# Editing a minibinder against a putative conjugative transposon protein

A tryptophan, with a tyrosine beside it on the same helix, marks the site on our target, a putative conjugative transposon protein from the Terrabacteria group. A 93-residue minibinder lays its third and fourth helices against this aromatic pair.

Target sequence: MRRYLFDEHTIIANKTLAKEIGLNEALILQQINYWIEINKKTGKNFYEGRYWAYNSIRSWRENDFDYMSLDTVKRTFVKLEKQGYLISGNFNKDPRDKTKWYTIDEEKLFELYEKI

Starting binder: SYEEEKAKLMAELKAIIEKNATFLSEKQIEEVMKQVEELYEKGELSPQEVLVALQKVDPDKMTQGLMQKIDKELRKVVGQLRQLYAAHEAANQ

Predicted starting complex, target first:
Amino acid sequence: MRRYLFDEHTIIANKTLAKEIGLNEALILQQINYWIEINKKTGKNFYEGRYWAYNSIRSWRENDFDYMSLDTVKRTFVKLEKQGYLISGNFNKDPRDKTKWYTIDEEKLFELYEKI
Amino acid sequence: SYEEEKAKLMAELKAIIEKNATFLSEKQIEEVMKQVEELYEKGELSPQEVLVALQKVDPDKMTQGLMQKIDKELRKVVGQLRQLYAAHEAANQ
């Protein structure tokens, strides 16, 4: 039974964060942080004093959030931007490439945790 | 045995890297695998640390999409290695 409920594909949500900003929002923010932490360790994708990760919404859904619908992923990214926890930008070399780049407003996240 | 199971899982991990990071030389792959072994012996092996090692070797070709693919493929074998590490530690305590 444990193998059916818990395996290497188990997702872990921060319950405190999920209560404050929403479950899907917490999961997406945590996963974006996973990639940003890699880039911090390697010095990659540093722009405007921050480290970024980029992908299309479709690729985010297929690679990281395939347990959510595409519409859910899209709406969650929009909500995280409106909440101010996620910041979007564009640092693509090709100006015709409209793929959004994302980073986390760590100060805003820190302020949230100070209130808890 | 412990050494046989460890060697088997390390070979599986190496194969995932070889299959996906085809632009790396054999020497570069061996350097990454040395870091993987060091992380394992410290109990610090994770898919994230493997990706950091790979990205440091070739930051330009280790794209976001490739890292996401490798991360997904690494989870099972790294999970098995972490379980093996924990069982070995428990048996020697």
């Amino acid at each position: 039974m444990r193998r059916y409920l818990f395996d290497e594909h188990t997702i872990i949500a921060n319950k405190t964060l999920a209560k404050e900003i929403g479950l899907n929002e917490a999961l997406i923010l945590q996963q974006i942080n996973y990639w940003i932490e890699i880039n911090k360790k390697t010095g990659k994708n540093f722009y405007e004093g921050r480290y970024w990760a980029y992908n299309s919404i479709r690729s985010w859904r297929e690679n990281d959030f395939d347990y959510m619908s595409l519409d859910t992923v899209k709406r969650t990214f929009v909500k995280l931007e409106k909440q101010g926890y996620l910041i979007s930008g564009n640092f693509n070399k090709d100006p015709r490439d409209k793929t959004k780049w994302y980073t986390i407003d760590e100060e805003k996240l820190f302020e949230l945790y100070e209130k808890i | 045995s412990y050494e046989e199971e460890k060697a088997k899982l390390m070979a599986e991990l190496k194969a995932i890297i070889e299959k996906n990071a085809t632009f790396l030389s054999e020497k570069q792959i061996e350097e990454v695998m040395k870091q993987v072994e060091e992380l394992y012996e410290k109990g610090e092996l994770s898919p994230q640390e493997v990706l950091v090692a790979l990205q440091k070797v070739d930051p330009d070709k280790m794209t976001q999409g490739l890292m996401q693919k490798i991360d997904k493929e690494l989870r099972k074998v790294v999970g098995q290695l972490r379980q093996l590490y924990a069982a070995h530690e428990a048996a020697n305590q």

The pair is Y34 and W35. The target helix continues through I38, N39, K41 and T42, and nearby lies a polar patch that includes N55, N63 and D64. Every structure here is computed, and each verdict on binding is a prediction drawn from the modeled interface, not a measurement. Each step edits the reference, meaning the best design so far.

## Step 1: L51I and V52F

Both edits fall in binder helix 3, where L51 rests on the target's W35 and I38, and V52 on I38, K41 and T42. If they go ahead, the reference is predicted to be roughly matched as a binder, so neither is kept.

I51 only grazes W35, and F52 holds K41 and T42 but leaves I38. Gains elsewhere, such as binder M67 meeting W35, may offset these losses.

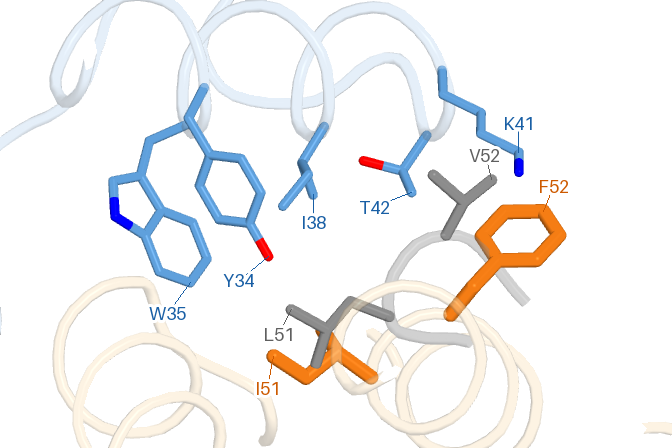
L51I and V52F beside target Y34, W35, I38, K41 and T42, with old side chains gray, new ones orange and target residues blue. In every panel, a dashed line is a polar contact in that particular model; the text follows the consensus of the predictions, so the two can differ.

## Step 2: Q55F

Binder Q55, further along helix 3, hydrogen-bonds to the target's N39 and T42 and lies against T42 and K44. With Q55F, the binder is expected to bind less readily, and the edit is dropped.

The ring still touches T42 and K44 but cannot replace the amide's hydrogen bonds. Binder Q48 also loses its bonds to target Y34, suggesting that the added bulk shifts the helix.

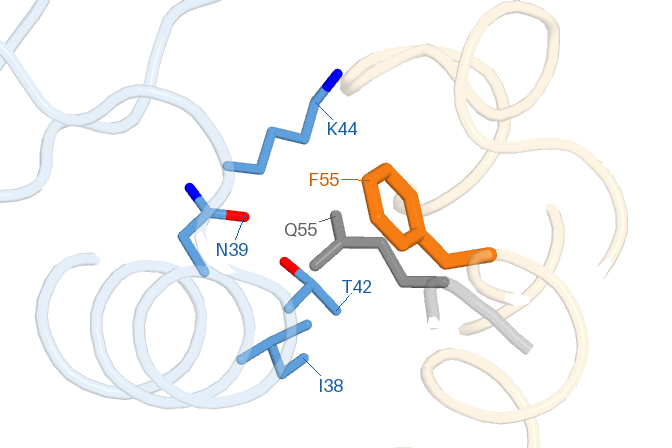
Q55F beside target I38, N39, T42 and K44.

## Step 3: Q48M and G65N

Binder Q48, in helix 3, touches the target's Y34 and I38 and hydrogen-bonds to Y34 through both backbone and side chain. G65, in helix 4, has no lasting contact. The variant's affinity is estimated to be higher than that of the reference, and both edits are carried forward.

M48 keeps the backbone bond and extends its packing to target K41. N65 hydrogen-bonds to the target's N55 and N63, a natural pairing of amides. Binder M67, Q68 and K72 also pick up target W35, W60 and the E62 backbone, respectively. Wider packing and new polar bonds could both contribute, and this step cannot separate them.

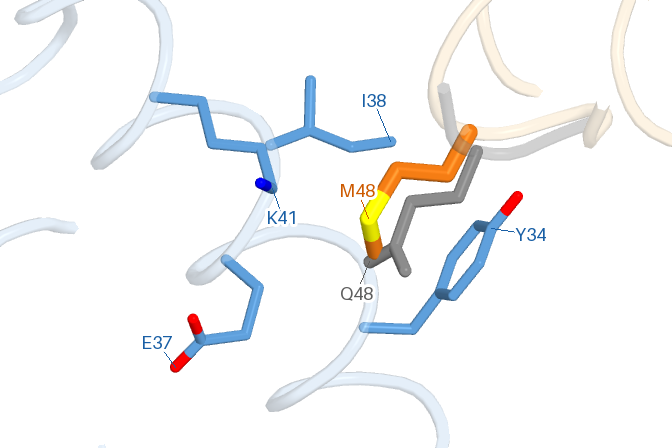
Q48M beside target Y34, E37, I38 and K41.

## Step 4: D71P

Binder D71, in helix 4, hydrogen-bonds to the target's Y34 and sits against both Y34 and W35. The predicted affinity with D71P trails that of the reference by a wide margin, so aspartate stays.

P71 retains only W35, and binder K72 loses its bond to the target's E62 backbone. Proline lacks the backbone NH that a helix needs, so the cost probably includes distortion of helix 4.

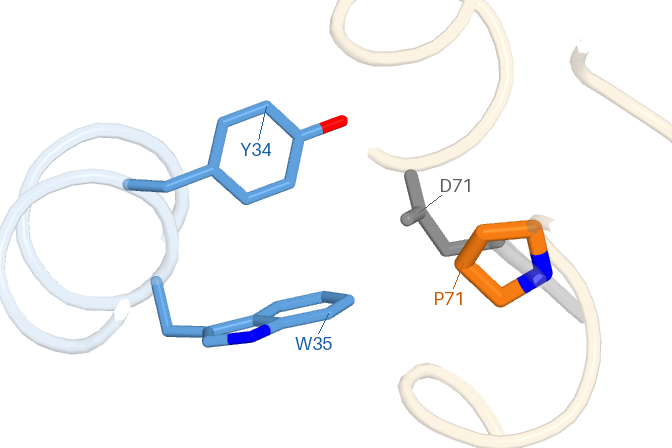
D71P beside target Y34 and W35.

## Step 5: M67L

Binder M67 leans on the target's W35 from helix 4. Modeled engagement of the target by the M67L variant persists essentially unchanged, and the reference stands.

Leucine meets the same ring. Apparently either of these similarly sized nonpolar side chains can cover this part of the indole.

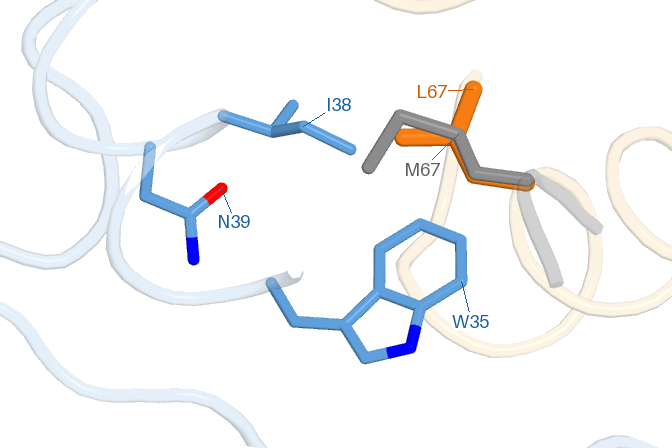
M67L beside target W35, I38 and N39.

## Step 6: V52N and Q64V

Binder V52, in helix 3, covers the target's I38, K41 and T42, while Q64, in helix 4, lies on W35 and Y54. If these edits go ahead, the reference is predicted to remain much the better binder, so both are discarded.

N52 keeps only K41, and V64 trades Y54 for A53. Binder M48, K56 and K76 lose packing as well. A polar amide may sit poorly on the nonpolar surface around I38, and valine is a poorer helix former than glutamine, but either edit could be responsible.

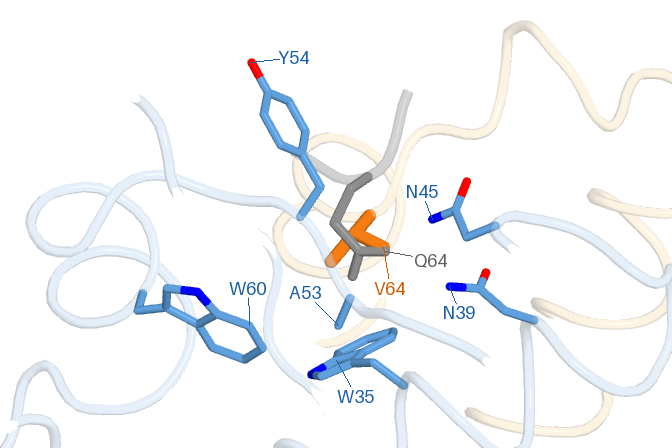
Q64V among target W35, N39, A53, Y54 and W60.

## Step 7: L51F and D71T

These edits flank the aromatic pair: binder L51 touches the target's W35 and I38, and D71 touches Y34 and W35 while hydrogen-bonding to the tyrosine. Carrying L51F and D71T, the binder is expected to bind about as before, and neither is adopted.

F51 keeps leucine's partners, whereas T71 loses Y34 and merely brushes W35. Either that hydrogen bond is dispensable or other changes compensate, perhaps the larger ring or a new bond from binder Q64 to the target's Y54 backbone. This supports reading the proline result as a backbone problem.

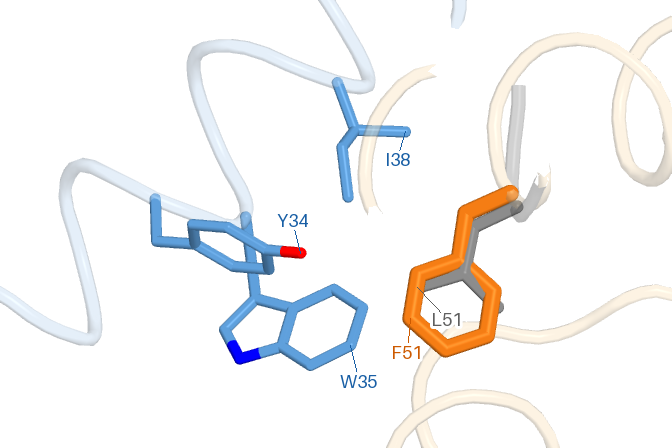
L51F beside target Y34, W35 and I38.

## Step 8: E49Q

Binder E49, in helix 3, forms a salt bridge with the target's K41. The E49Q variant's affinity is estimated to be close to that of the reference, which is retained.

The neutral glutamine finds no stable partner. The bridge seems worth little, as is common for surface ion pairs that compete with water.

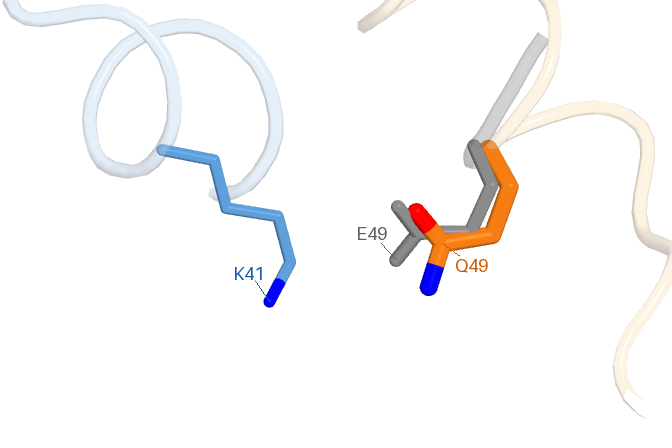
E49Q beside target K41.

## Step 9: M62F

Binder M62 sits in the loop before helix 4. Its backbone bonds to the target's K44 in the starting design, but in the reference it has no persistent contact. The predicted affinity conferred by M62F exceeds that of the reference, so this variant becomes the new reference.

F62 has no persistent contact either, so the contacts do not explain the gain. The ring might steady the loop between the binding helices, but that is conjecture.

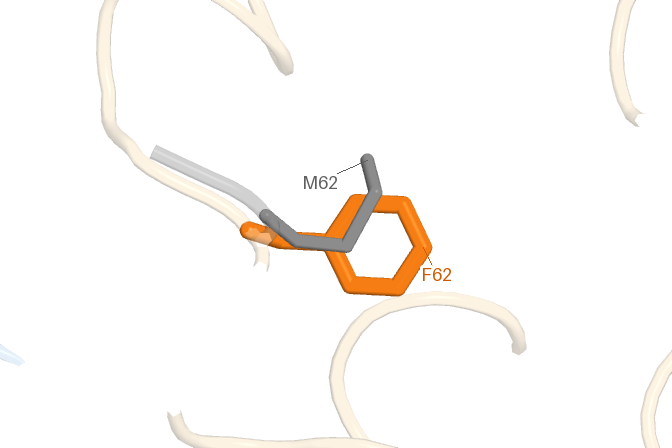
M62F, with no target residue near enough to be drawn.

## Step 10: P47R and K76R

Binder P47, in helix 3, grazes the target's Y34, and K76, in helix 4, rests against E8. With P47R and K76R, modeled engagement stays about level, and the reference is unchanged.

R47 still only skims Y34, and R76 lightly touches the target's E8 and H9. Binder M48 loses its backbone bond to Y34, while Q55 gains a bond to target T42. Neither arginine finds a firm partner, and the other shifts may cancel.

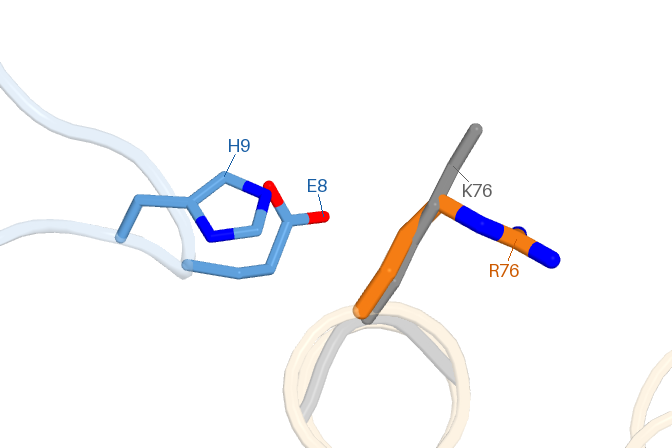
K76R beside target E8 and H9.

## Step 11: D71E and R75K

Both edits conserve charge in helix 4. Binder D71 bonds to the target's Y34 and lies against the aromatic pair, while R75 just reaches E8 and Y34. If they go ahead, the reference is expected to be the better binder, so they are left out.

E71 preserves aspartate's contacts and K75 settles against E8, leaving no evident cause for the decline. The longer acid might reach Y34 only with strain, but its effect is not isolated.

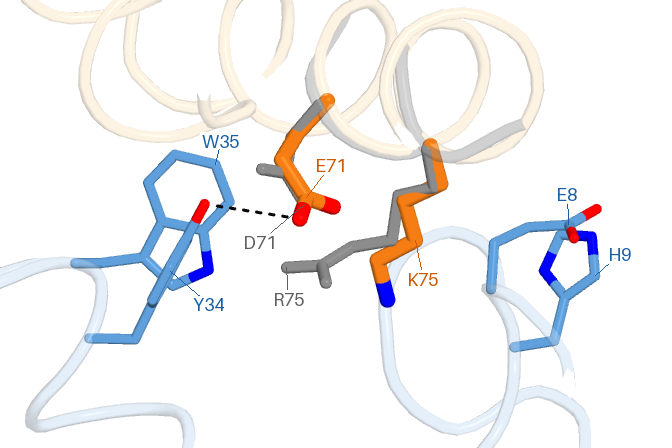
D71E and R75K beside target E8, H9, Y34 and W35.

## Step 12: M48I

Binder M48 stretches across the target's Y34, I38 and K41, with its backbone bonded to Y34. The computed affinity with M48I falls short of the reference's, and methionine stays.

Isoleucine touches the same residues, but the backbone bond disappears, as does the salt bridge from binder E49 to K41. Since other variants lose each of these without clear cost, shape may matter more: a side chain branched near the backbone probably fits less well than flexible methionine.

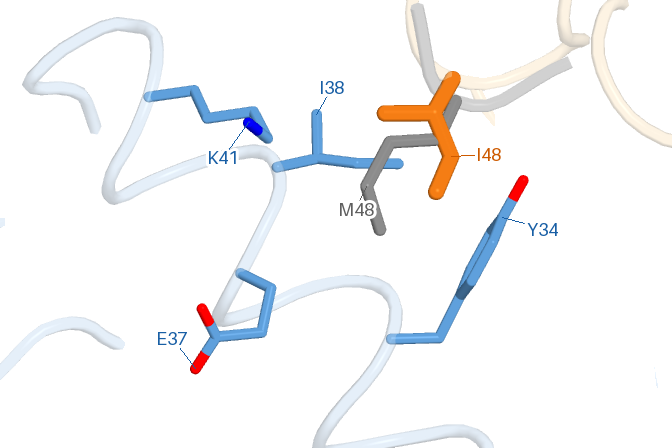
M48I beside target Y34, E37, I38 and K41.

## Step 13: N65R

Binder N65, in helix 4, nestles against the target's N55 and hydrogen-bonds to N55 and N63. Predicted engagement by the N65R variant wanes sharply, and the edit is rejected.

Arginine makes only glancing contact with target N55, S56, S59 and N63, and the hydrogen bonds are gone. It is probably too long to place its polar end where the short amide sits.

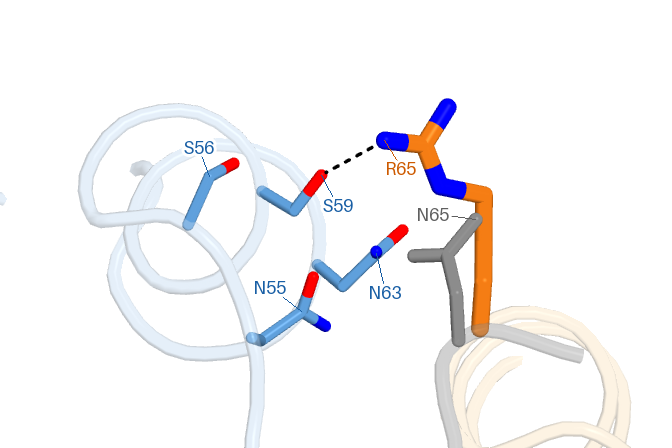
N65R beside target N55, S56, S59 and N63.

## Step 14: P47V

Binder P47, early in helix 3, has only a faint contact with the target's Y34. With valine there, the binder is predicted to bind less readily, so proline is retained.

V47 touches Y34 just as faintly, while binder Q64 and K72 lose their packing on target A53 and N63. Proline often suits the start of a helix, yet arginine is tolerated here alongside K76R. The cost may therefore be particular to valine, and the local contact does not explain it.

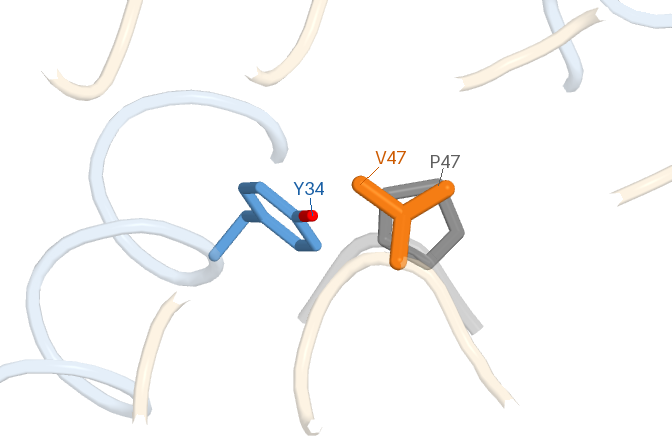
P47V beside target Y34.

## Step 15: N65F

This edit puts an aromatic ring in place of binder N65, the amide bonded to the target's N55 and N63. The variant's affinity is estimated to be far lower than that of the reference, which stands.

The model yields no reliable placement for this binder, so new contacts cannot be described. A bulky nonpolar ring would plausibly crowd the patch while leaving its amides unpaired.

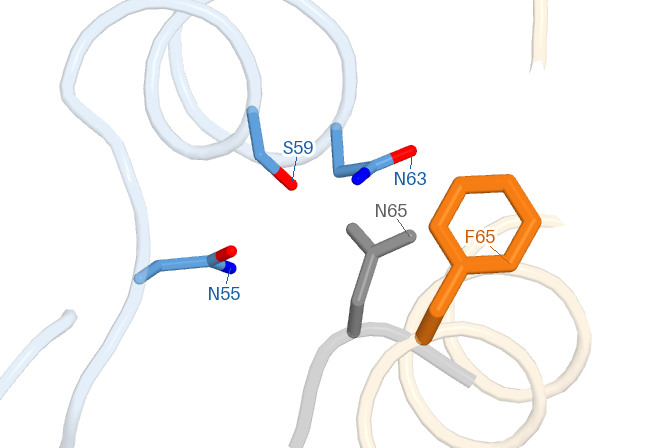
N65F beside target N55, S59 and N63.

## Step 16: Q35I and N65R

Binder Q35 lies in helix 2, without sustained target contact, while N65 bonds to the target's N55 and N63. The predicted affinity conferred by Q35I and N65R lags far behind that of the reference, and neither is kept.

I35 likewise finds no partner, and R65 again skims the polar patch without bonding. Because N65R alone produces a large drop, it is likely the main cause, and Q35I offers no evident rescue.

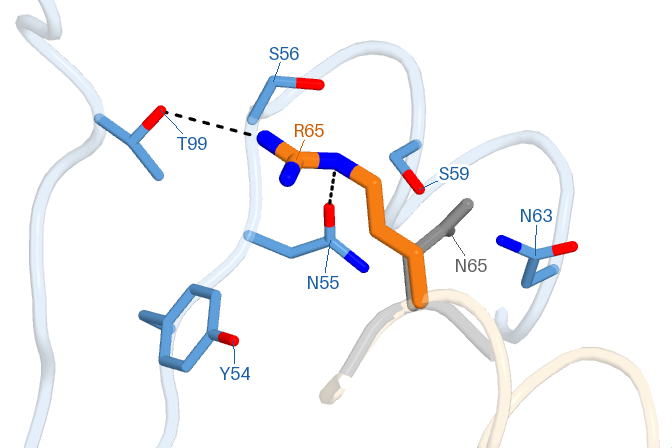
N65R among target Y54, N55, S56, S59 and N63.

## Step 17: L51I

Binder L51, lying on the target's W35 and I38, now changes to isoleucine on its own. Modeled engagement persists much as before, and the reference keeps leucine.

I51 holds I38 but lets go of W35. Binder M67, Q68 and D71 also cover that tryptophan in the reference, which may explain why the loss is tolerated.

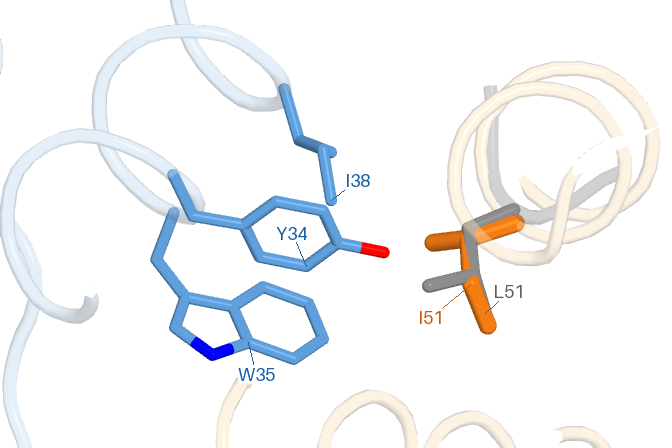
L51I beside target Y34, W35 and I38.

## The design with Q48M, M62F and G65N

The best design overall is the reference from step 9, carrying Q48M, M62F and G65N. It is predicted to bind far better than the start, and its interface is modeled with confidence.

Final binder: SYEEEKAKLMAELKAIIEKNATFLSEKQIEEVMKQVEELYEKGELSPMEVLVALQKVDPDKFTQNLMQKIDKELRKVVGQLRQLYAAHEAANQ

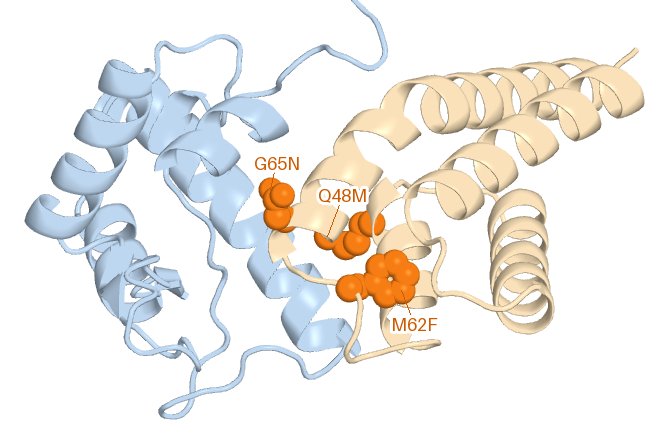
The whole final complex, with the target pale blue, the binder pale orange and the side chains changed by Q48M, M62F and G65N as orange spheres.

## What this target wants from a binder

The predictions favor nonpolar cover along the target helix from Y34 to T42, paired with amides at the polar patch. On binder helix 3, that means flexible methionine over isoleucine at 48, hydrophobic residues with some latitude in shape at 51 and 52, and glutamine over phenylalanine at 55. The charge at 49 appears optional.

On helix 4, the clearest preference is asparagine at 65, bonding to the target's N55 and N63. Binder Q68 spans target W35 and the polar patch, although it is never varied. Methionine or leucine serves at 67, and aspartate suits 71 without appearing indispensable. In the preceding loop, phenylalanine is favored at 62 despite having no stable target contact.

The predictions argue most strongly against arginine or phenylalanine at 65, proline at 71, and V52N combined with Q64V. They also disfavor valine at 47 and D71E combined with R75K, so preserving a residue's contacts does not guarantee preserving predicted affinity.